Scientist: The target is a STAS/SEC14 domain-containing protein from Pontibacter: MHLASQHNFQLQTVYEDEYLKVEIDEKQSFIYVEWYKHPSSDKFRQLFQKLAAITIDNKIEYWLSDARAIHYLEFSDQNWLLQTVAPLLKKSTLKKFARVTTKEGLALMDATRIYSGIEQQRDFEVKTKFELFISKEAALDWLYDGDYH

The starting minibinder is: SRRRRRLSPEELEILREALLLVARELFEVNPDEAYVFYFKDDDGEEVELTFPNYDALAERLNRVFDEVEEGNDDALDLVDFFFYYLTMPNLFV

In silico complex, binder last:
Amino acid sequence: MHLASQHNFQLQTVYEDEYLKVEIDEKQSFIYVEWYKHPSSDKFRQLFQKLAAITIDNKIEYWLSDARAIHYLEFSDQNWLLQTVAPLLKKSTLKKFARVTTKEGLALMDATRIYSGIEQQRDFEVKTKFELFISKEAALDWLYDGDYH
Amino acid sequence: SRRRRRLSPEELEILREALLLVARELFEVNPDEAYVFYFKDDDGEEVELTFPNYDALAERLNRVFDEVEEGNDDALDLVDFFFYYLTMPNLFV
């Protein structure tokens, strides 16, 4: 596995279907999610509930999402995530979330970094740090900056 | 509770362009639906904020950023609100 060779991960696949693959390394508190295609709303919510449960149950601190196959969510799914995910992440140990995105997503990279600076000065519902990347290597370097080298 | 740093004109433009882009993309995915924000205000009361189309949301976003540029520091709370509700759900994926 490419990720295992770079950071000495011992990844275990804990779920896979036609939409995504989920791998974890419990010792490193790491979850890797690779999206294969964008599911329907019902399937998206089912899968994301599963991802949240895995994250909580395994005390995940670092989440790498390869979401290059995901496009913008429907309005109802965005609202569902805010209403459901924020409380779940408050219960979790999640510290950093790195998303690998397409070059189209680059327009949001600078905005997200500016917003993250604003967020740190306020008490938000979610305290997880979020960043966008165009490569898995850059995302992993950021996830483990200061923790590994 | 207003301890945020000042944003430069360049930073404000980056945020404005990003929010307008996200708003446009969201309405392209949902062309026949009004966009409804569900949130709690400072008093804990449930609030709905509805935008029937992209033009309505874009007009509001532009007005909010114009007010910040004109020195209305209270409008920075609205920039924060719109950034959170328009972008953060997609960042979790």
């Amino acid at each position: 596995m490419h990720l295992a060779s770079q950071h000495n991960f011992q990844l275990q696949t804990v779920y896979e279907d036609e939409y995504l693959k989920v791998e974890i390394d419990e010792k490193q508190s790491f979850i890797y999610v690779e999206w294969y295609k964008h599911p329907s709303s019902d399937k998206f919510r089912q899968l994301f509930q599963k991802l949240a449960a895995i994250t909580i149950d395994n005390k995940i601190e670092y989440w790498l999402s390869d979401a290059r196959a995901i496009h913008y969510l429907e309005f109802s799914d965005q609202n569902w995530l805010l209403q459901t995910v924020a409380p779940l992440l408050k219960k979790s140990t999640l510290k950093k979330f790195a998303r690998v995105t397409t070059k189209e997503g680059l327009a949001l990279m600078d905005a997200t970094r500016i917003y993250s600076g604003i967020e740190q000065q306020r008490d938000f519902e979610v305290k997880t740090k979020f960043e966008l990347f165009i490569s898995k290597e850059a995302a992993l370097d950021w996830l483990y900056d200061g923790d590994y080298h | 509770s207003r301890r945020r740093r000042r944003l430069s004109p360049e930073e404000l433009e980056i945020l404005r362009e990003a929010l307008l882009l996200v708003a446009r993309e969201l309405f392209e995915v949902n062309p026949d639906e009004a966009y409804v924000f569900y949130f709690k205000d400072d008093d804990g009361e449930e609030v709905e904020l509805t935008f029937p189309n992209y033009d309505a949301l874009a007009e509001r976003l532009n007005r909010v950023f114009d007010e910040v540029e004109e020195g209305n520091d209270d409008a920075l709370d609205l920039v924060d609100f719109f950034f959170y509700y328009l972008t953060m759900p997609n960042l979790f994926v």

Colleague: All the structures and outcomes here are computed, and none is measured.

Scientist: If the binder's glutamate 25 is mutated to lysine, how does the mutant compare with the starting design?

Colleague: It binds better, the prediction says. This first-helix position still rests against target Tyr72, but lysine adds a salt bridge to target Glu104. Replacing a like charge with an opposite one probably explains the gain. This becomes the baseline.

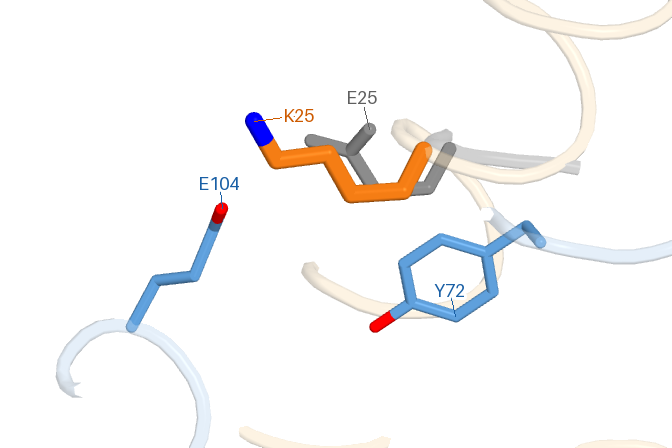
Glutamate 25 to lysine near Tyr72 and Glu104, with the old side chain gray, the new one orange and target residues blue. These views use one predicted model apiece and draw its polar contacts as dashes; the text counts only contacts that most of the models share.

Scientist: Does arginine 3 to leucine weaken the interaction?

Colleague: No, the modelled interaction is essentially unaffected. In the N-terminal loop, arginine grazes target Gln120, while leucine lies against target Ile118. That peripheral hydrophobic contact seems to add little, so the baseline stays.

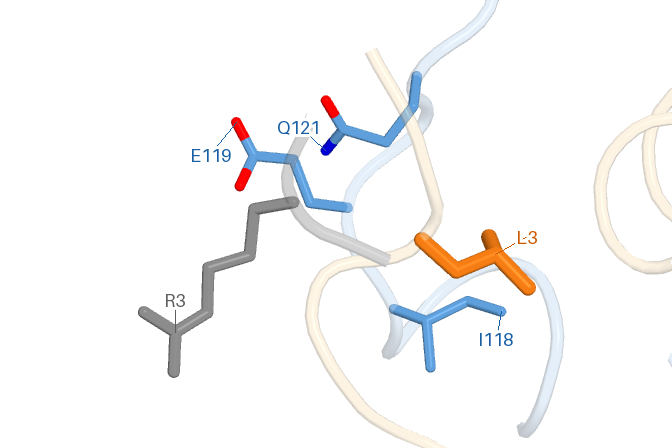
Arginine 3 to leucine near target Ile118, Glu119 and Gln121, with the old binder overlaid on the new pose.

Scientist: Is it true that the mutant with isoleucine 14 to arginine, glutamate 33 to aspartate and valine 93 to alanine binds more poorly?

Colleague: No, predicted binding is comparable, and we keep the baseline. Arg14 retains only Ile114 of its target partners, and Asp33 still meets target Phe75. At the C-terminus, Ala93 trades side-chain contact with target Trp35, Phe44 and Ile70 for Leu73. Its backbone hydrogen bonds to target Trp35 and Ser65 survive, perhaps cushioning the change.

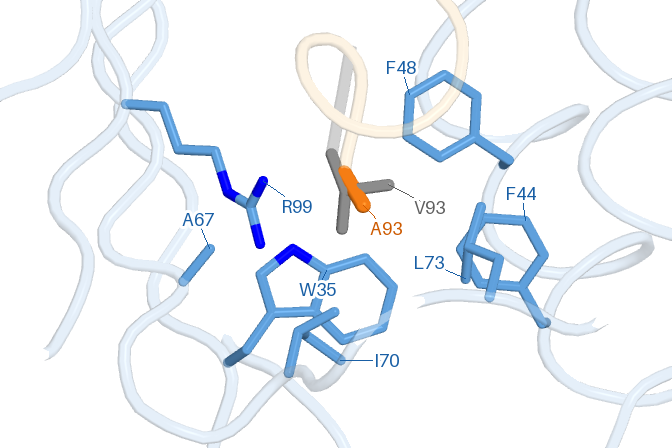
Valine 93 to alanine among target Trp35, Phe44, Ile70 and Leu73.

Scientist: Is leucine 15 to glutamate, leucine 26 to phenylalanine and valine 93 to serine an upgrade?

Colleague: No, it's a large predicted downgrade, so we drop it. No reliable pose emerges, leaving only inference. Leu15 normally sits against target Ala111 and Ile114, where burying a charge would be costly. Phe26 could crowd target Tyr72 and Phe75, and Ser93 offers little hydrophobic surface. Any could contribute.

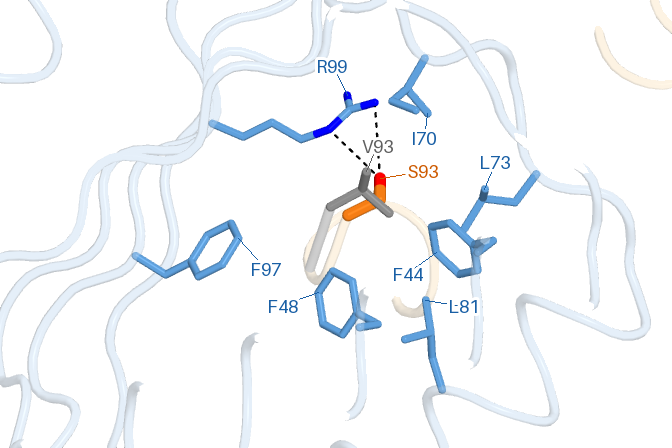
Valine 93 to serine near target Phe44, Phe48, Ile70 and Leu73.

Scientist: What do leucine 26 to valine, glutamate 33 to tyrosine and tyrosine 38 to glutamate do to complex formation?

Colleague: They're predicted to leave it unaffected. Val26 keeps target Tyr72 and Phe75 but loses Gln78, and Tyr33 only brushes Phe75. On the first strand, Glu38 exchanges packing against target Asn79 for a hydrogen bond to Gln83. These shifts may cancel, and the baseline stands.

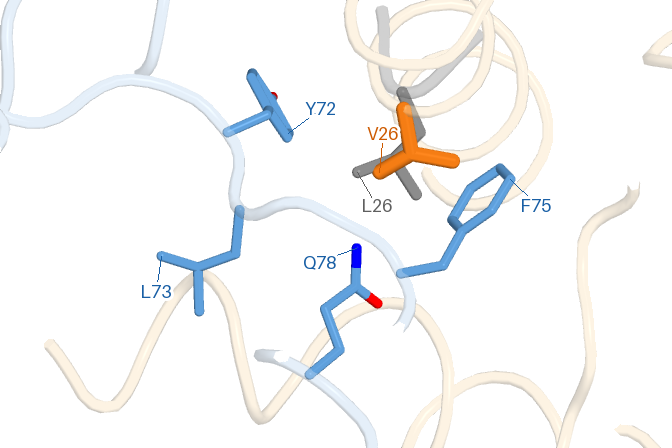
Leucine 26 to valine beside target Tyr72, Phe75 and Gln78.

Scientist: Might a mutant with arginine 4 to asparagine, alanine 18 to phenylalanine and proline 89 to lysine bind more poorly?

Colleague: Yes, much poorer binding is expected, with no dependable pose, so we discard it. Arg4 has no lasting contact to lose. Ala18 lies near target Ala107, Leu108 and Ala111, where a ring might not fit. Pro89, in the third helix, nestles against target Gln78, Leu81 and Leu82, a largely nonpolar spot for a charge. Either is a suspect.

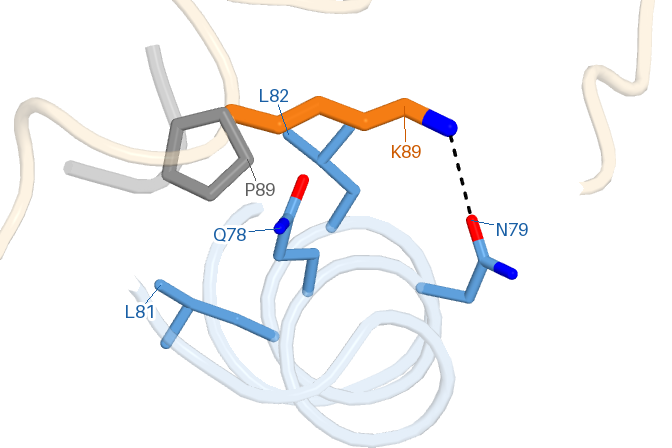
Proline 89 to lysine near target Gln78, Leu81 and Leu82.

Scientist: Would leucine 26 to glycine with leucine 91 to valine bind better or worse than the baseline?

Colleague: Better; predicted binding improves, and both carry forward. Gly26 gives up nearly all of leucine's packing, while Val91 retains target Phe130 and Leu132. Nearby, binder Met88 gains target Leu82, and binder Phe92 gains target Trp63 and Val85. The smaller residues may let the third helix settle, though neither is tested alone.

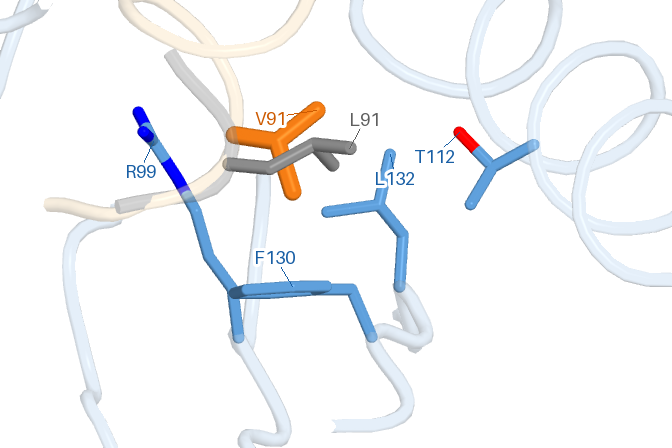
Leucine 91 to valine beside target Phe130 and Leu132.

Scientist: Do arginine 3 to leucine, asparagine 30 to leucine and phenylalanine 92 to leucine weaken the interaction?

Colleague: No, it's essentially unchanged in the prediction, so the baseline holds. Leu3 skims target Gln121. Leu30 keeps target Glu74 but loses asparagine's hydrogen bond to the Phe75 backbone. Leu92 keeps only Phe130 from a broad hydrophobic target pocket. The contacts don't explain why those losses cost so little.

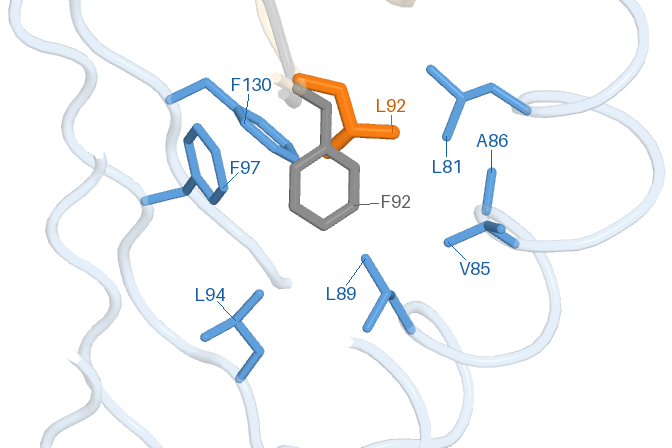
Phenylalanine 92 to leucine near target Val85, Leu89, Phe97 and Phe130.

Scientist: Would you say the mutant with arginine 4 to methionine, leucine 7 to lysine and phenylalanine 83 to tyrosine binds more poorly?

Colleague: Yes, far more poorly by prediction, and we leave it behind. The pose shifts. Met4 grazes target Tyr115, Lys7 moves there from Ile118, and Tyr83 leaves target Ala111 while gaining Thr112 and Ser116. Binder Leu15 loses target Ala111 and Ile114. A charge at position 7 may disturb this hydrophobic patch, but it isn't isolated.

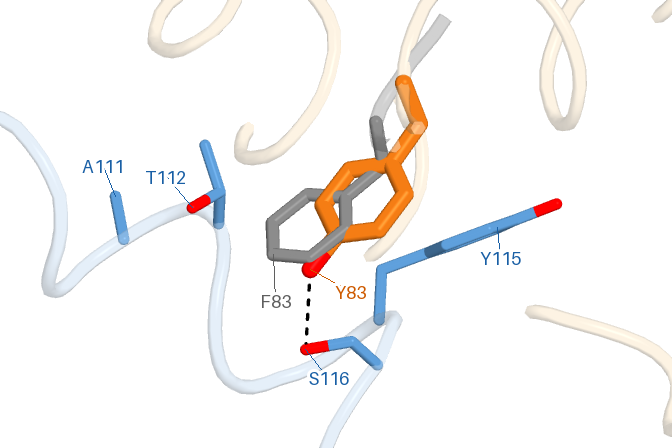
Phenylalanine 83 to tyrosine near target Ala111, Thr112, Tyr115 and Ser116.

Scientist: Is arginine 5 to histidine, aspartate 80 to glutamate and asparagine 90 to tyrosine an upgrade?

Colleague: No, it's a predicted sideways move, and isn't kept. His5 makes no lasting contact, and Glu80 reaches target Phe124. Tyr90 keeps asparagine's contacts with target Tyr72 and Arg99, adds Gly105, Leu108 and Leu132, and hydrogen-bonds to Thr101. There is apparently room for a ring, but the extra contacts bring this mutant no net gain.

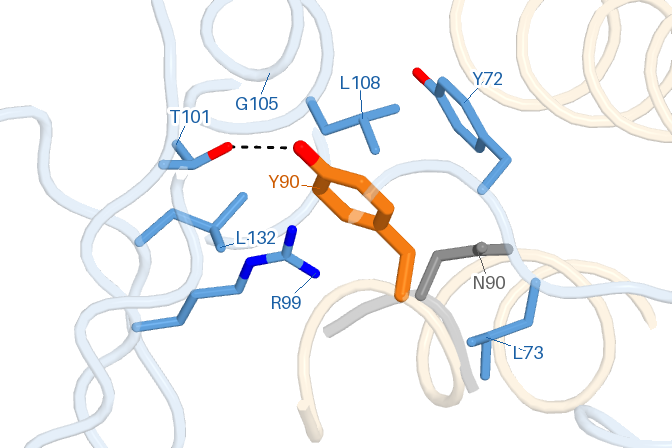
Asparagine 90 to tyrosine among target Tyr72, Arg99, Thr101 and Leu108.

Scientist: How do leucine 7 to phenylalanine, phenylalanine 92 to methionine and valine 93 to threonine affect complex formation?

Colleague: They're predicted to favor it, giving a new baseline. Phe7 moves from target Ile118 to Ile114 and Tyr115. Flexible Met92 keeps target Val85 and Phe130, exchanging its other partners for Leu81 and Ala86. Thr93 meets target Phe44, Phe48 and Leu73 and adds a hydrogen bond to Arg99. Valine's shape plus a hydroxyl plausibly suits that mixed pocket, though the credit is shared.

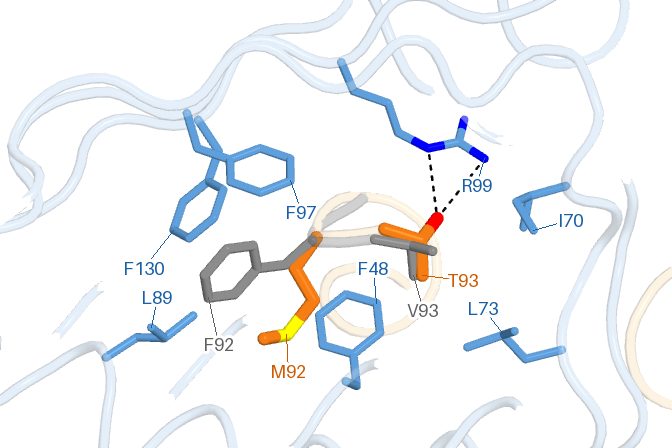
Valine 93 to threonine and phenylalanine 92 to methionine near target Phe48, Leu73, Arg99 and Phe130.

Scientist: Might phenylalanine 7 to tyrosine with asparagine 30 to histidine bind more poorly?

Colleague: No, binding should be similar by prediction, so nothing carries forward. Tyr7 keeps target Ile114 and swaps Tyr115 for Ile118. His30 hydrogen-bonds to target Glu74 instead of the Phe75 backbone. Each preserves the old chemistry, which may explain the tie.

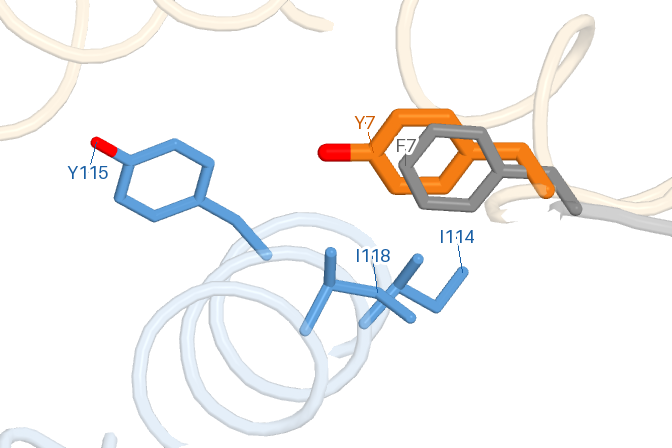
Phenylalanine 7 to tyrosine beside target Ile114, Tyr115 and Ile118.

Scientist: How does the mutant with tyrosine 35 to alanine, glutamate 45 to asparagine and phenylalanine 83 to tyrosine compare with the baseline?

Colleague: It binds better in the prediction, and all three mutations join the baseline. Ala35 keeps target Phe75 but loses a hydrogen bond to Gln78. Position 45 stays off the interface, and Tyr83 meets target Ala111, Thr112 and Tyr115 just as phenylalanine does. The contacts don't account for the gain, but Tyr83 alone seems unlikely to explain the earlier shifted pose.

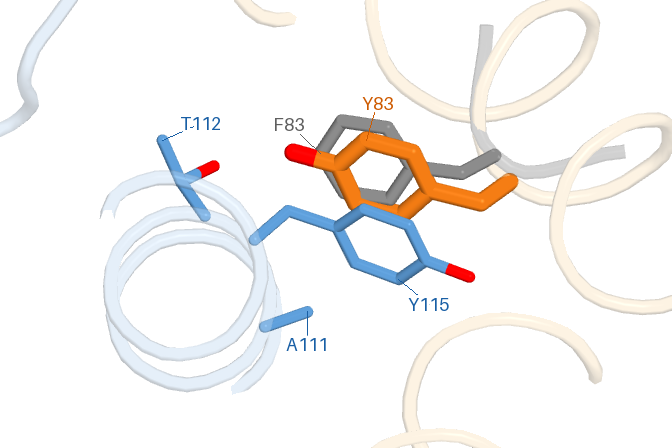
Phenylalanine 83 to tyrosine against target Ala111, Thr112 and Tyr115.

Scientist: Do phenylalanine 7 to leucine, alanine 23 to methionine and glutamate 33 to tyrosine weaken the interaction?

Colleague: Yes, the modelled interaction weakens, so the baseline stays. Leu7 loses most of the ring's packing, and Met23, like alanine, scarcely reaches target Phe75. Tyr33 forfeits glutamate's hydrogen bonds to target Phe75 and Ser76. Tyr33 was tolerated earlier, before those bonds appeared, so its cost may depend on context.

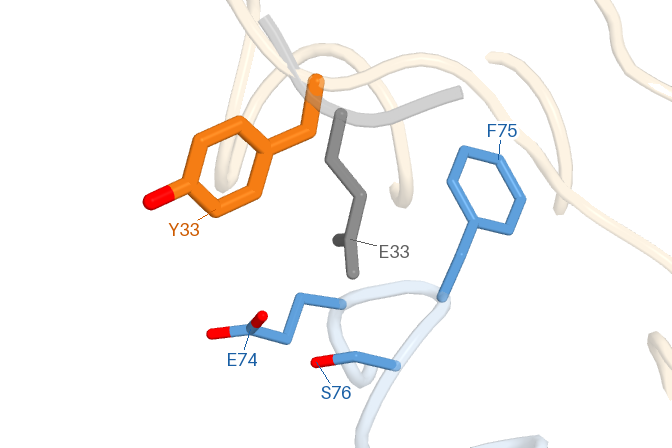
Glutamate 33 to tyrosine near target Glu74, Phe75 and Ser76.

Scientist: Do you think the mutant with valine 29 to alanine, tyrosine 85 to asparagine and threonine 87 to isoleucine binds more poorly?

Colleague: No, stronger binding is predicted, and this becomes the baseline. The three positions keep their respective target partners, Glu74, Leu82 and Leu108. Isoleucine may suit Leu108 better than polar threonine does. Binder Tyr84, Leu86 and Met88 also gain aromatic partners while Met92 loses some packing, so the gain could reflect wider rearrangement.

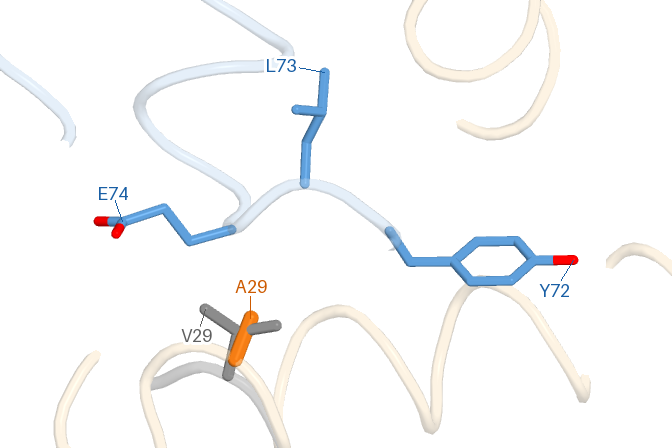
Valine 29 to alanine near target Tyr72, Leu73 and Glu74.

Scientist: Is tyrosine 38 to histidine an upgrade?

Colleague: No, it's predicted to be a sideways move. Tyrosine leans on target Asn79, whereas histidine only brushes target Gln83. That packing seems dispensable, and the baseline stays.

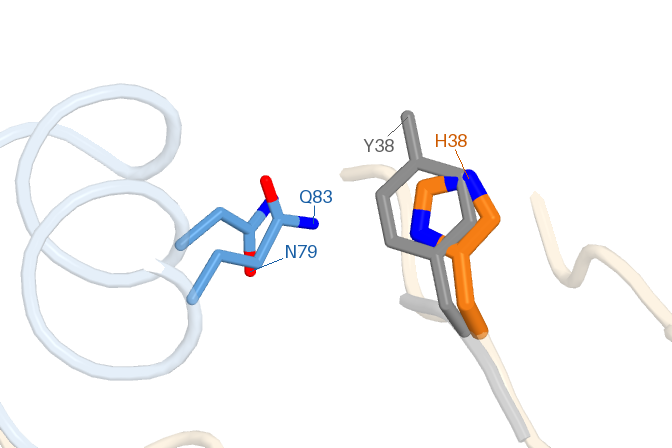
Tyrosine 38 to histidine near target Asn79 and Gln83.

Scientist: Which design comes out best overall?

Colleague: The baseline that gained Ala29, Asn85 and Ile87, with a confidently modelled interface and far better predicted binding than the start: SRRRRRFSPEELEILREALLLVARKGFEANPDEAAVFYFKDDDGNEVELTFPNYDALAERLNRVFDEVEEGNDDALDLVDFFYYNLIMPNVMT

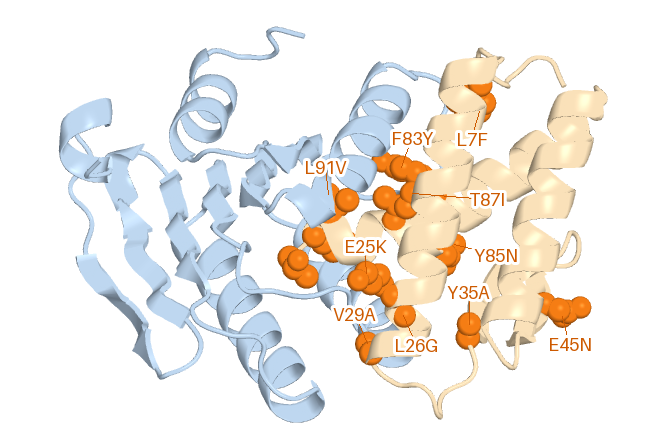
The final complex, with the target pale blue, the binder pale orange and side chains that differ from the start as orange spheres.

Scientist: So what does this target want from a binder?

Colleague: The predictions favor hydrophobic coverage of the target's Ala111, Ile114 and Tyr115, using a ring at binder position 7, aliphatic residues at 14 and 15, and an aromatic at 83. At the binder's C-terminal end, they favor Ile87 against target Leu108, Pro89 against Leu82, Val91 and Met92 against Phe130, and Thr93 combining packing with hydrogen bonds to Trp35, Ser65 and Arg99.

They also favor a positive charge at binder position 25 near target Glu104, hydrogen-bonding residues at 30 and 33, and small ones at 26, 29 and 35, around target Glu74 and Phe75. Most of these preferences come from combined mutations, so they remain tentative. So do the things to avoid: charges at binder positions 7, 15 and 89, and bulky rings at 18 and 26, each seen only in mutants predicted to bind far worse.